Nanobody variants against an IS200/IS605 family transposase

The target is an IS200/IS605 family transposase from Bacteroidota.

Target sequence: MANTYTQLYFHVVFTVKYRQNLIRKDWEDELYKYITGIVSSQNQKMMIINGIPNHIHMLIGTKPNCNLSDLVRDIKANSSKWINSKKLVNTRFEWQSGFGAFTVGHSQVKRVVNYIKNQEKHHQRKSFKEEYIEFLKTNAVDYDEKYVFDRRQGN

Starting nanobody sequence: EVQLVESGGGVVQPGGSLRLSCAASGFTISSSLMYWYRQAAGIERELIAAISADGGVVYVDSVKGRFTISRDNSENTMYLQMNSLRAEDTGLYYCARFPELVLVDEDSFRQLLSWGQGTLVTVSS

All complexes of target and binder here are computed models, and the binding outcomes are predicted from them, not measured.

1. G56L puts a side chain on a CDR2 glycine of the starting nanobody, the initial parent. The glycine lightly contacts target N3, Y5 and H106. The prediction for G56L is that binding is sharply down. The variant has no reliable pose, but the position may lack room for leucine or need a backbone conformation that glycine adopts easily.

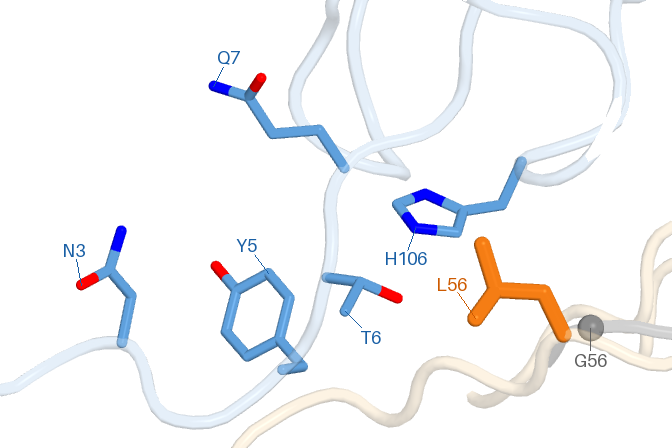
G56L beside target N3, Y5 and H106, with the old side chain gray, the new one orange and target residues blue. Only one of the repeated predictions is pictured each time, with dashes for its possible hydrogen bonds; a bond that most other predictions lack is treated as absent in the text.

2. D54L, Y59F, F98V and D107N come together. Binder D54 hydrogen bonds to target H106 and S107, and binder Y59 rests on target T4. Binder F98 lies against target F10 and A101 to T103, while binder D107 grazes target S69, D70 and R73. This set is predicted to worsen binding greatly. No dependable complex emerges. Losing the aspartate's hydrogen bonds is a plausible cost, though no mutation is tested alone.

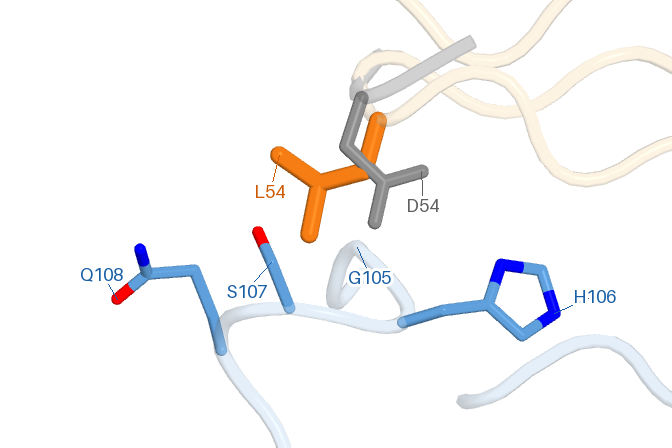
D54L near target G105, H106 and S107, with the variant laid onto the parent's pose.

3. L112F and L113G alter the end of CDR3, where the first leucine skims target S69 and F99 and the second has no lasting contact. Predicted affinity, with the parent as reference, decreases steeply. The binder cannot be placed with confidence. The sparse original contacts do not explain this, although the leucines may support the loop's shape.

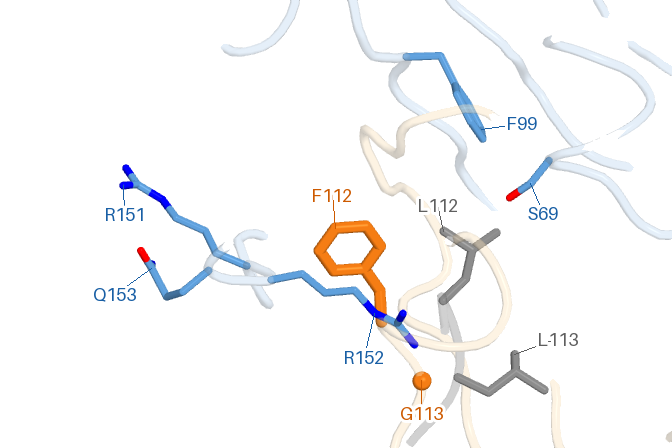
L112F and L113G on the parent's pose, with target S69, F99 and R151 to Q153.

4. G56I places a branched side chain at the glycine bordering target N3, Y5 and H106. The modeled variant looks like a far worse binder than the parent. Its pose is uncertain, as with leucine, which strengthens the inference that this part of CDR2 prefers glycine's small size or flexibility.

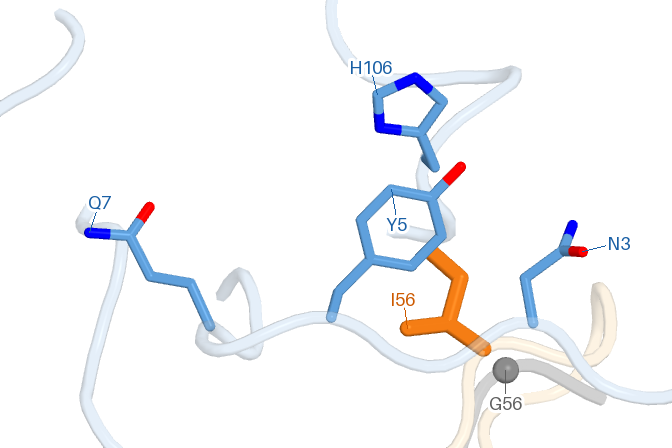
G56I with target N3, Y5, Q7 and H106.

5. R97K, L101F, V102L and S108T all fall in CDR3. Binder R97 has no steady contact, and binder L101 leans on target F102 and V148. Binder V102 pairs its backbone with target A101, and binder S108 brushes target N67 and S69. With these mutations, the modeled binder appears to bind about as tightly, and the parent stays. Binder F101 additionally reaches target G100, Y132 and F149, but hydrogen bonds to target A101 and S97 disappear. Gains and losses may cancel.

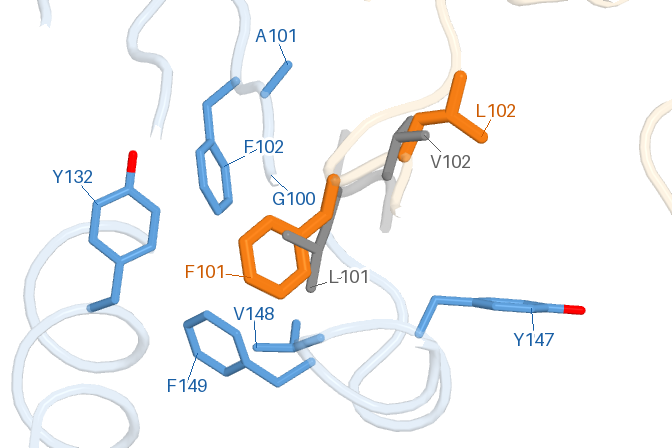
L101F and V102L among target A101, F102, Y132, V148 and F149.

6. L33F enlarges a CDR1 residue seated on target L8, F10 and T103, and F109L removes a CDR3 ring that lies against target N67 and L68. Under this pair, the interface is expected to become weaker. There is no trustworthy pose to inspect. Crowding against the target's strands or lost aromatic packing could each contribute.

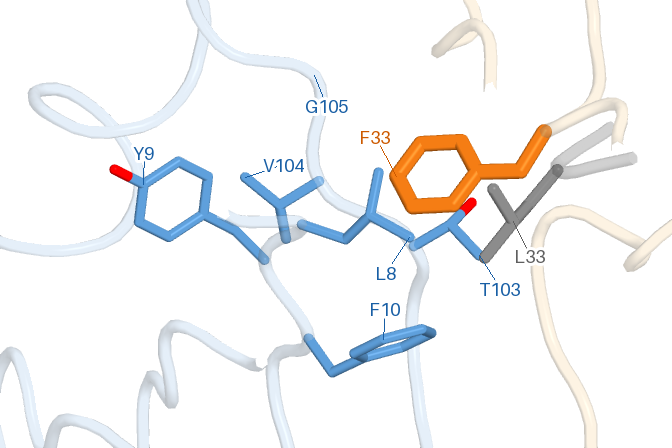
L33F with target L8, F10 and T103.

7. D54Y replaces the aspartate bonded to target H106 and S107, and Q111P changes a CDR3 residue with no stable contact. The computed call is that binding is down. The binding mode is unresolved. Aspartate suits the exposed backbone amides at the start of a helix, as here, and tyrosine probably cannot replace it. Proline may also distort CDR3.

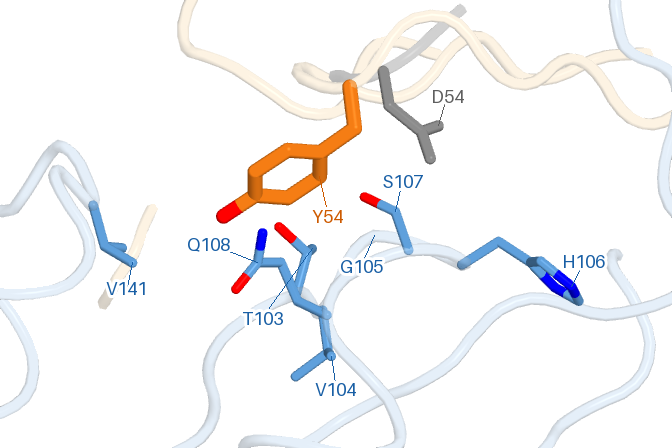
D54Y beside target G105, H106, S107 and Q108.

8. L33F, V58L, P99Q and E106Y span all three CDRs. Binder L33 meets target L8, F10 and T103, binder V58 meets target Y5, L8 and P64, and binder P99 just reaches target A101. Binder E106 lies against target V72, R73, G98 and F99 and forms a salt bridge with target K76. The combination is predicted to worsen binding severely. No reliable pose results, so excess bulk is only a possible explanation.

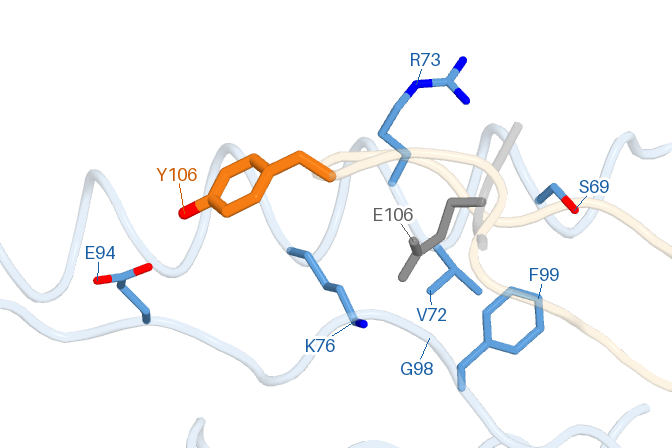
E106Y on the parent's pose, near target V72, R73, K76 and F99.

9. G56R, V58I, L112Y and L113Y enlarge four binder residues. The glycine borders target N3, Y5 and H106, and the valine sits on target Y5, L8 and P64. Of the leucines, only the first grazes the target. Computed affinity relative to the parent decreases greatly. The contacts cannot be modeled confidently. Replacing the glycine is a likely cause, given variants 1 and 4.

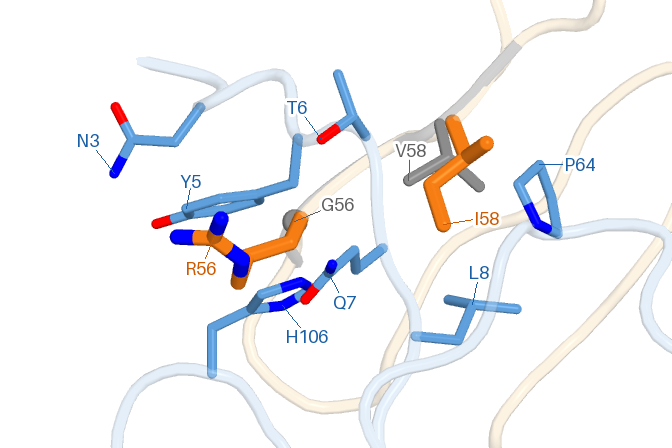
V58I and G56R on the parent's pose, with target N3, Y5, L8, P64 and H106.

10. R97H, L101I, F109Y and L112D rework CDR3. Binder R97 lacks a steady partner, binder L101 touches target F102 and V148, binder F109 touches target N67 and L68, and binder L112 skims target S69 and F99. In prediction, this variant looks like a much worse binder than the parent. It has no convincing pose. A charge in place of L112 might unsettle the loop, but its effect is not isolated.

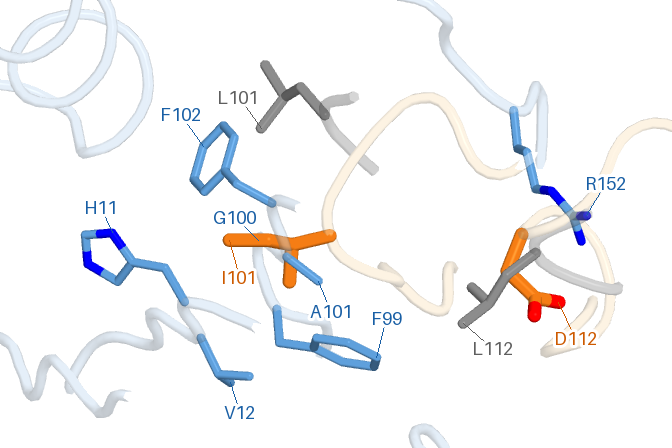
L101I and L112D on the parent's pose, with target F99 to F102 and R152.

11. G26Y changes a CDR1 residue without a persistent contact, and L103I reshapes a CDR3 leucine resting on target F128. With both, the binder is predicted to bind about as tightly, and neither is kept. Binder I103 and V104 now make backbone hydrogen bonds with target F99 and G98, replacing those from binder V102 and V104 to target A101 and F99. One pairing seems to substitute for the other.

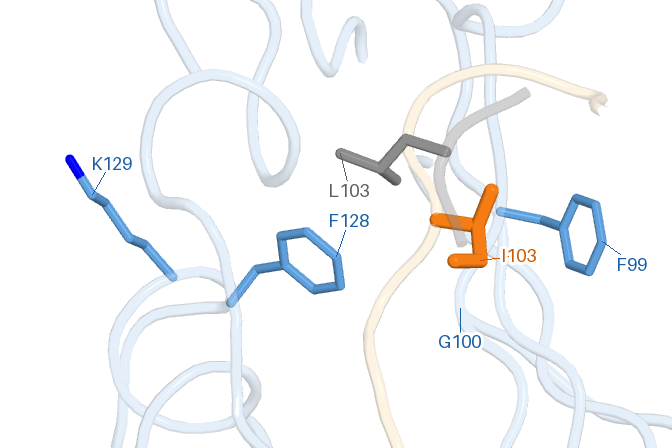
L103I with target F99, G100, F128 and K129.

12. E106N shortens and neutralizes the CDR3 glutamate that bridges to target K76 and contacts target V72, R73, G98 and F99. Under E106N, the interface is predicted to become much stronger, and this variant becomes the parent. Binder N106 only brushes target S97 and G98. However, binder D107 takes over the salt bridge, and binder E100 gains a backbone hydrogen bond with target T103. The smaller residue probably lets the loop settle better, so a side chain with many contacts can still be a liability.

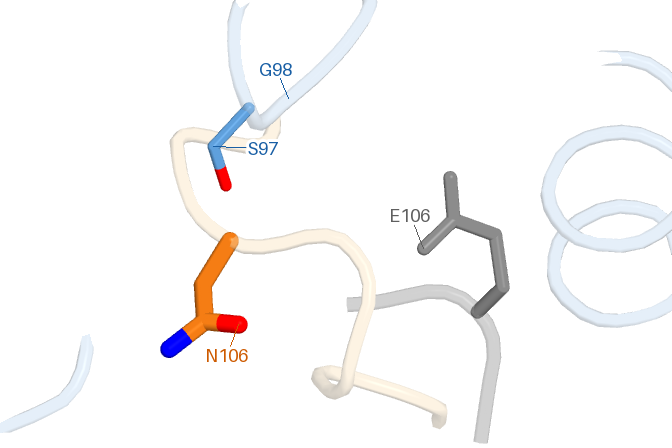
E106N near target S97 and G98, with the earlier binder laid onto the variant's pose.

13. V102R replaces a valine that pairs with the backbone of target A101 and touches target R152. D107E lengthens the aspartate engaging target K76, S97 and G98. The prediction here is that binding is down. The pose shifts, binder R102 makes only glancing contacts, and binder E107 bonds through its backbone to target S69. Losing the salt bridge and the backbone bonds to target A101 and T103 probably matters, and either mutation could be responsible.

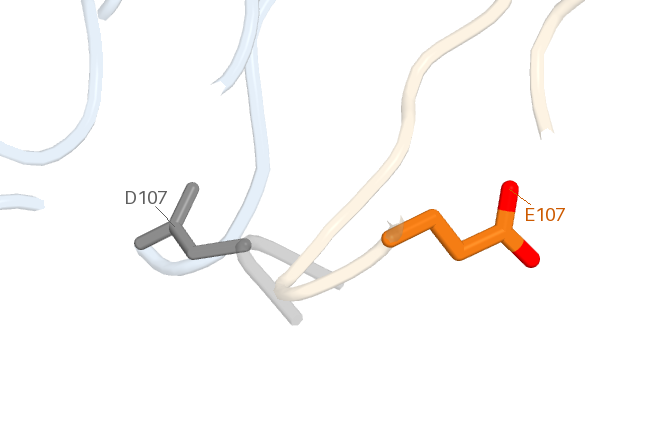
D107E, with the earlier binder laid onto the variant's pose and no target residue near enough to draw.

14. V58I enlarges the CDR2 valine on target Y5 and P64, while D107Y removes the charge paired with target K76. Together they are expected to worsen binding substantially. In a shifted pose, binder I58 adds target Q7 and L8, but binder Y107 has no salt bridge. Binder E100 loses its bond to target T103, and binder L101 leaves target F102 and F149. The disruption of CDR3 seems to outweigh the extra packing.

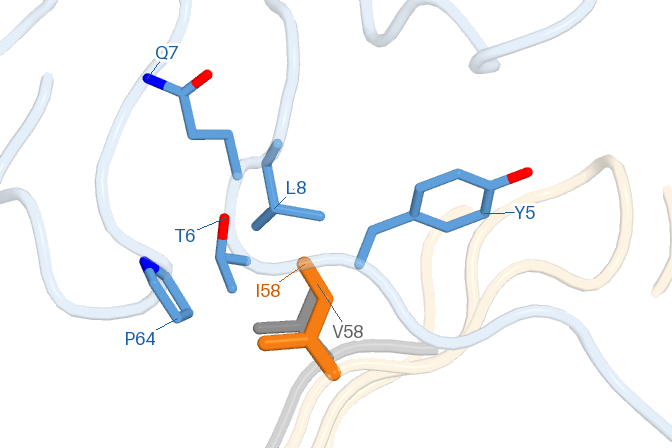
V58I among target Y5, Q7, L8 and P64.

15. S52T alters a CDR2 serine that grazes target G105. L101F replaces a leucine that, in this parent, contacts target F102, F128, V148 and F149 and makes backbone bonds with target V148 and D150. Predicted affinity increases over the parent, and both mutations carry forward. Binder T52 lightly touches target L8 and H106, and binder F101 lies against target A101 and F102. A ring may suit that hydrophobic surface, but the contacts do not clearly explain the gain.

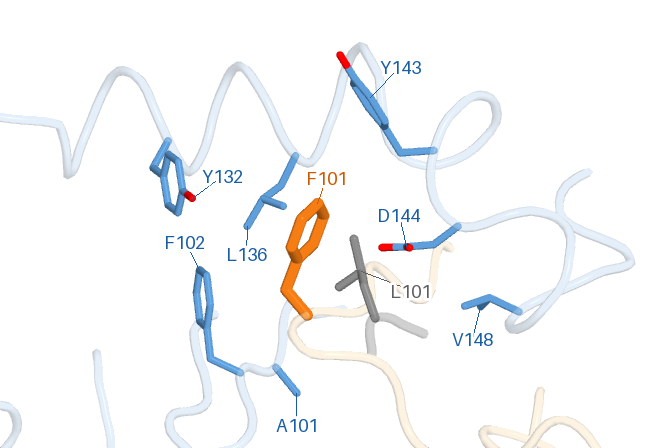
L101F with target A101, F102, Y132 and V148.

16. F98Q puts a polar amide in place of a ring contacting target F10, L68 and T103. N106H enlarges an asparagine bonded to the backbone of target G154. The modeled variant looks like a far worse binder than the parent. The pose moves, both new residues make only faint contacts, and binder D107 loses target K76. Reduced hydrophobic packing at binder position 98 and renewed bulk at 106 are both plausible costs.

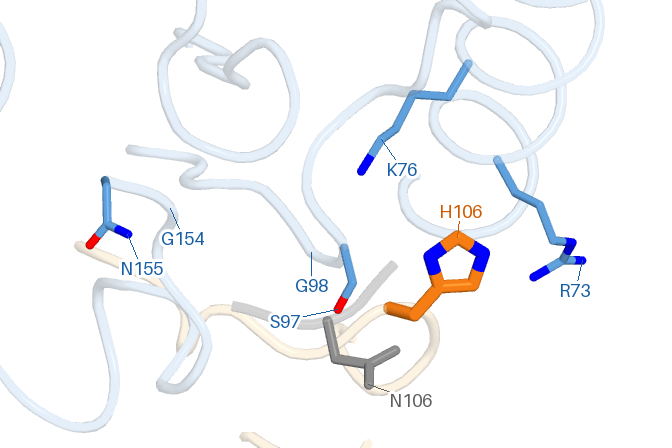
N106H with target R73, K76, S97, G98 and G154.

17. G56Y, Y59R, E100R and L103I affect CDR2 and CDR3. Binder G56 borders target N3, Y5 and H106, and binder Y59 rests on target T4. Binder E100 pairs with the backbone of target T103, and binder L103 skims target F99 and G100. With these mutations, the modeled binder appears to bind less tightly. Binder Y56 meets target H106, R100 keeps the backbone bond, and R59 and I103 make only light contact. Binder V57 loses its hold on target A2, N3 and T4, suggesting that the neighboring mutations loosen CDR2.

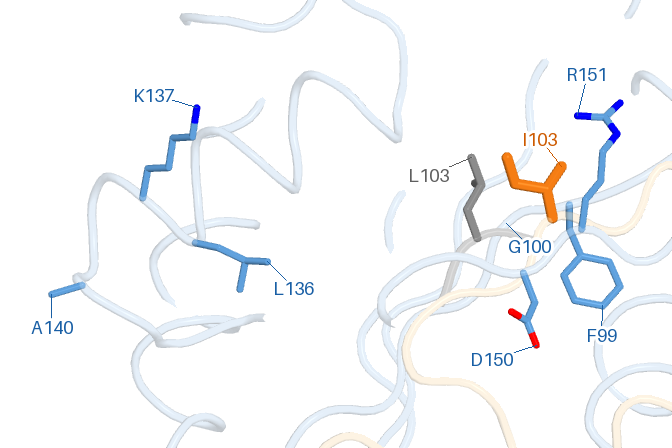
L103I near target F99, G100, D150 and R151.

18. F98M, L103W, S108D and F109Y all lie in CDR3. Binder F98 contacts target F10, L68 and T103, and binder L103 brushes target F99 and G100. Binder S108 has no steady partner, while the backbone of binder F109 bonds to target S69. Under this set, the interface is predicted to become stronger, and all four are kept. The pose shifts, and binder M98 retains target F10 and T103, while binder W103 covers target G98 to G100. Binder D108 hydrogen bonds to target N67, and binder Y109 adds packing against target N67 and L68. These gains plausibly outweigh binder L33 and Y35 leaving target L8, though no single mutation can be credited.

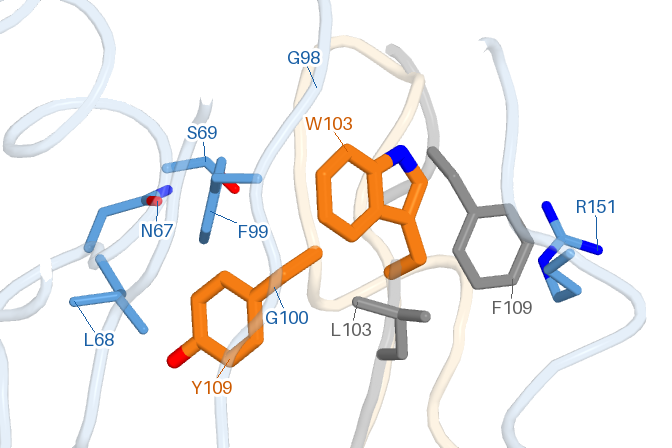
L103W and F109Y with target N67 to S69 and G98 to G100.

Variant 18 is the best design overall, with a confidently modeled interface and far better predicted binding than the start. It carries S52T, F98M, L101F, L103W, E106N, S108D and F109Y.

Final sequence: EVQLVESGGGVVQPGGSLRLSCAASGFTISSSLMYWYRQAAGIERELIAAITADGGVVYVDSVKGRFTISRDNSENTMYLQMNSLRAEDTGLYYCARMPEFVWVDNDDYRQLLSWGQGTLVTVSS

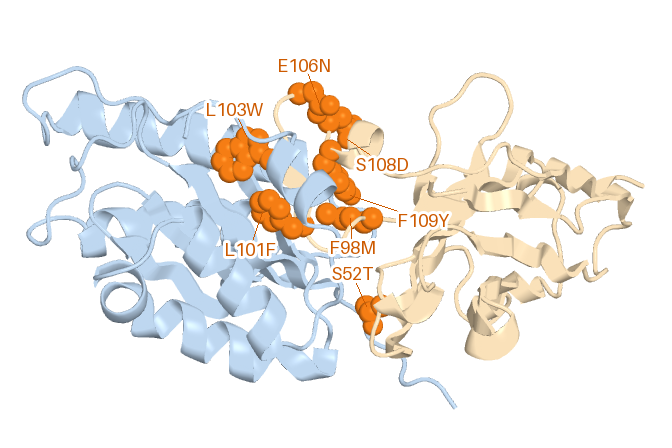
The whole final complex, with the target pale blue, the binder pale orange and side chains that differ from the start as orange spheres.

The predictions favor a binder whose CDR3 runs along the target's F99 to T103 strand, with backbone hydrogen bonds from binder E100, V102 and V104. Around this pairing they favor a hydrophobic residue at binder position 98 and aromatics at 101 and 103. A hydrogen bond acceptor at 108 and an aromatic at 109 suit target N67 and L68. These preferences come from grouped mutations, so they are less certain than the benefit of asparagine over glutamate at binder position 106.

In CDR2, the models favor aspartate at 54 facing target H106 and S107, and glycine at 56. Binder V57 pairs with the backbone of target N3 and Y5, supported by packing from binder V58 and Y59. In CDR1, binder L33 supplies a hydrophobic contact with target F10 and T103.

The clearest thing to avoid is a bulky residue at binder position 56. Combined mutations also argue against replacing binder D54, putting a polar residue at 98 or a ring at 106, and disturbing L112 and L113. Aspartate is likewise preferred at binder position 107, although its salt bridge to target K76 is not among the final model's contacts.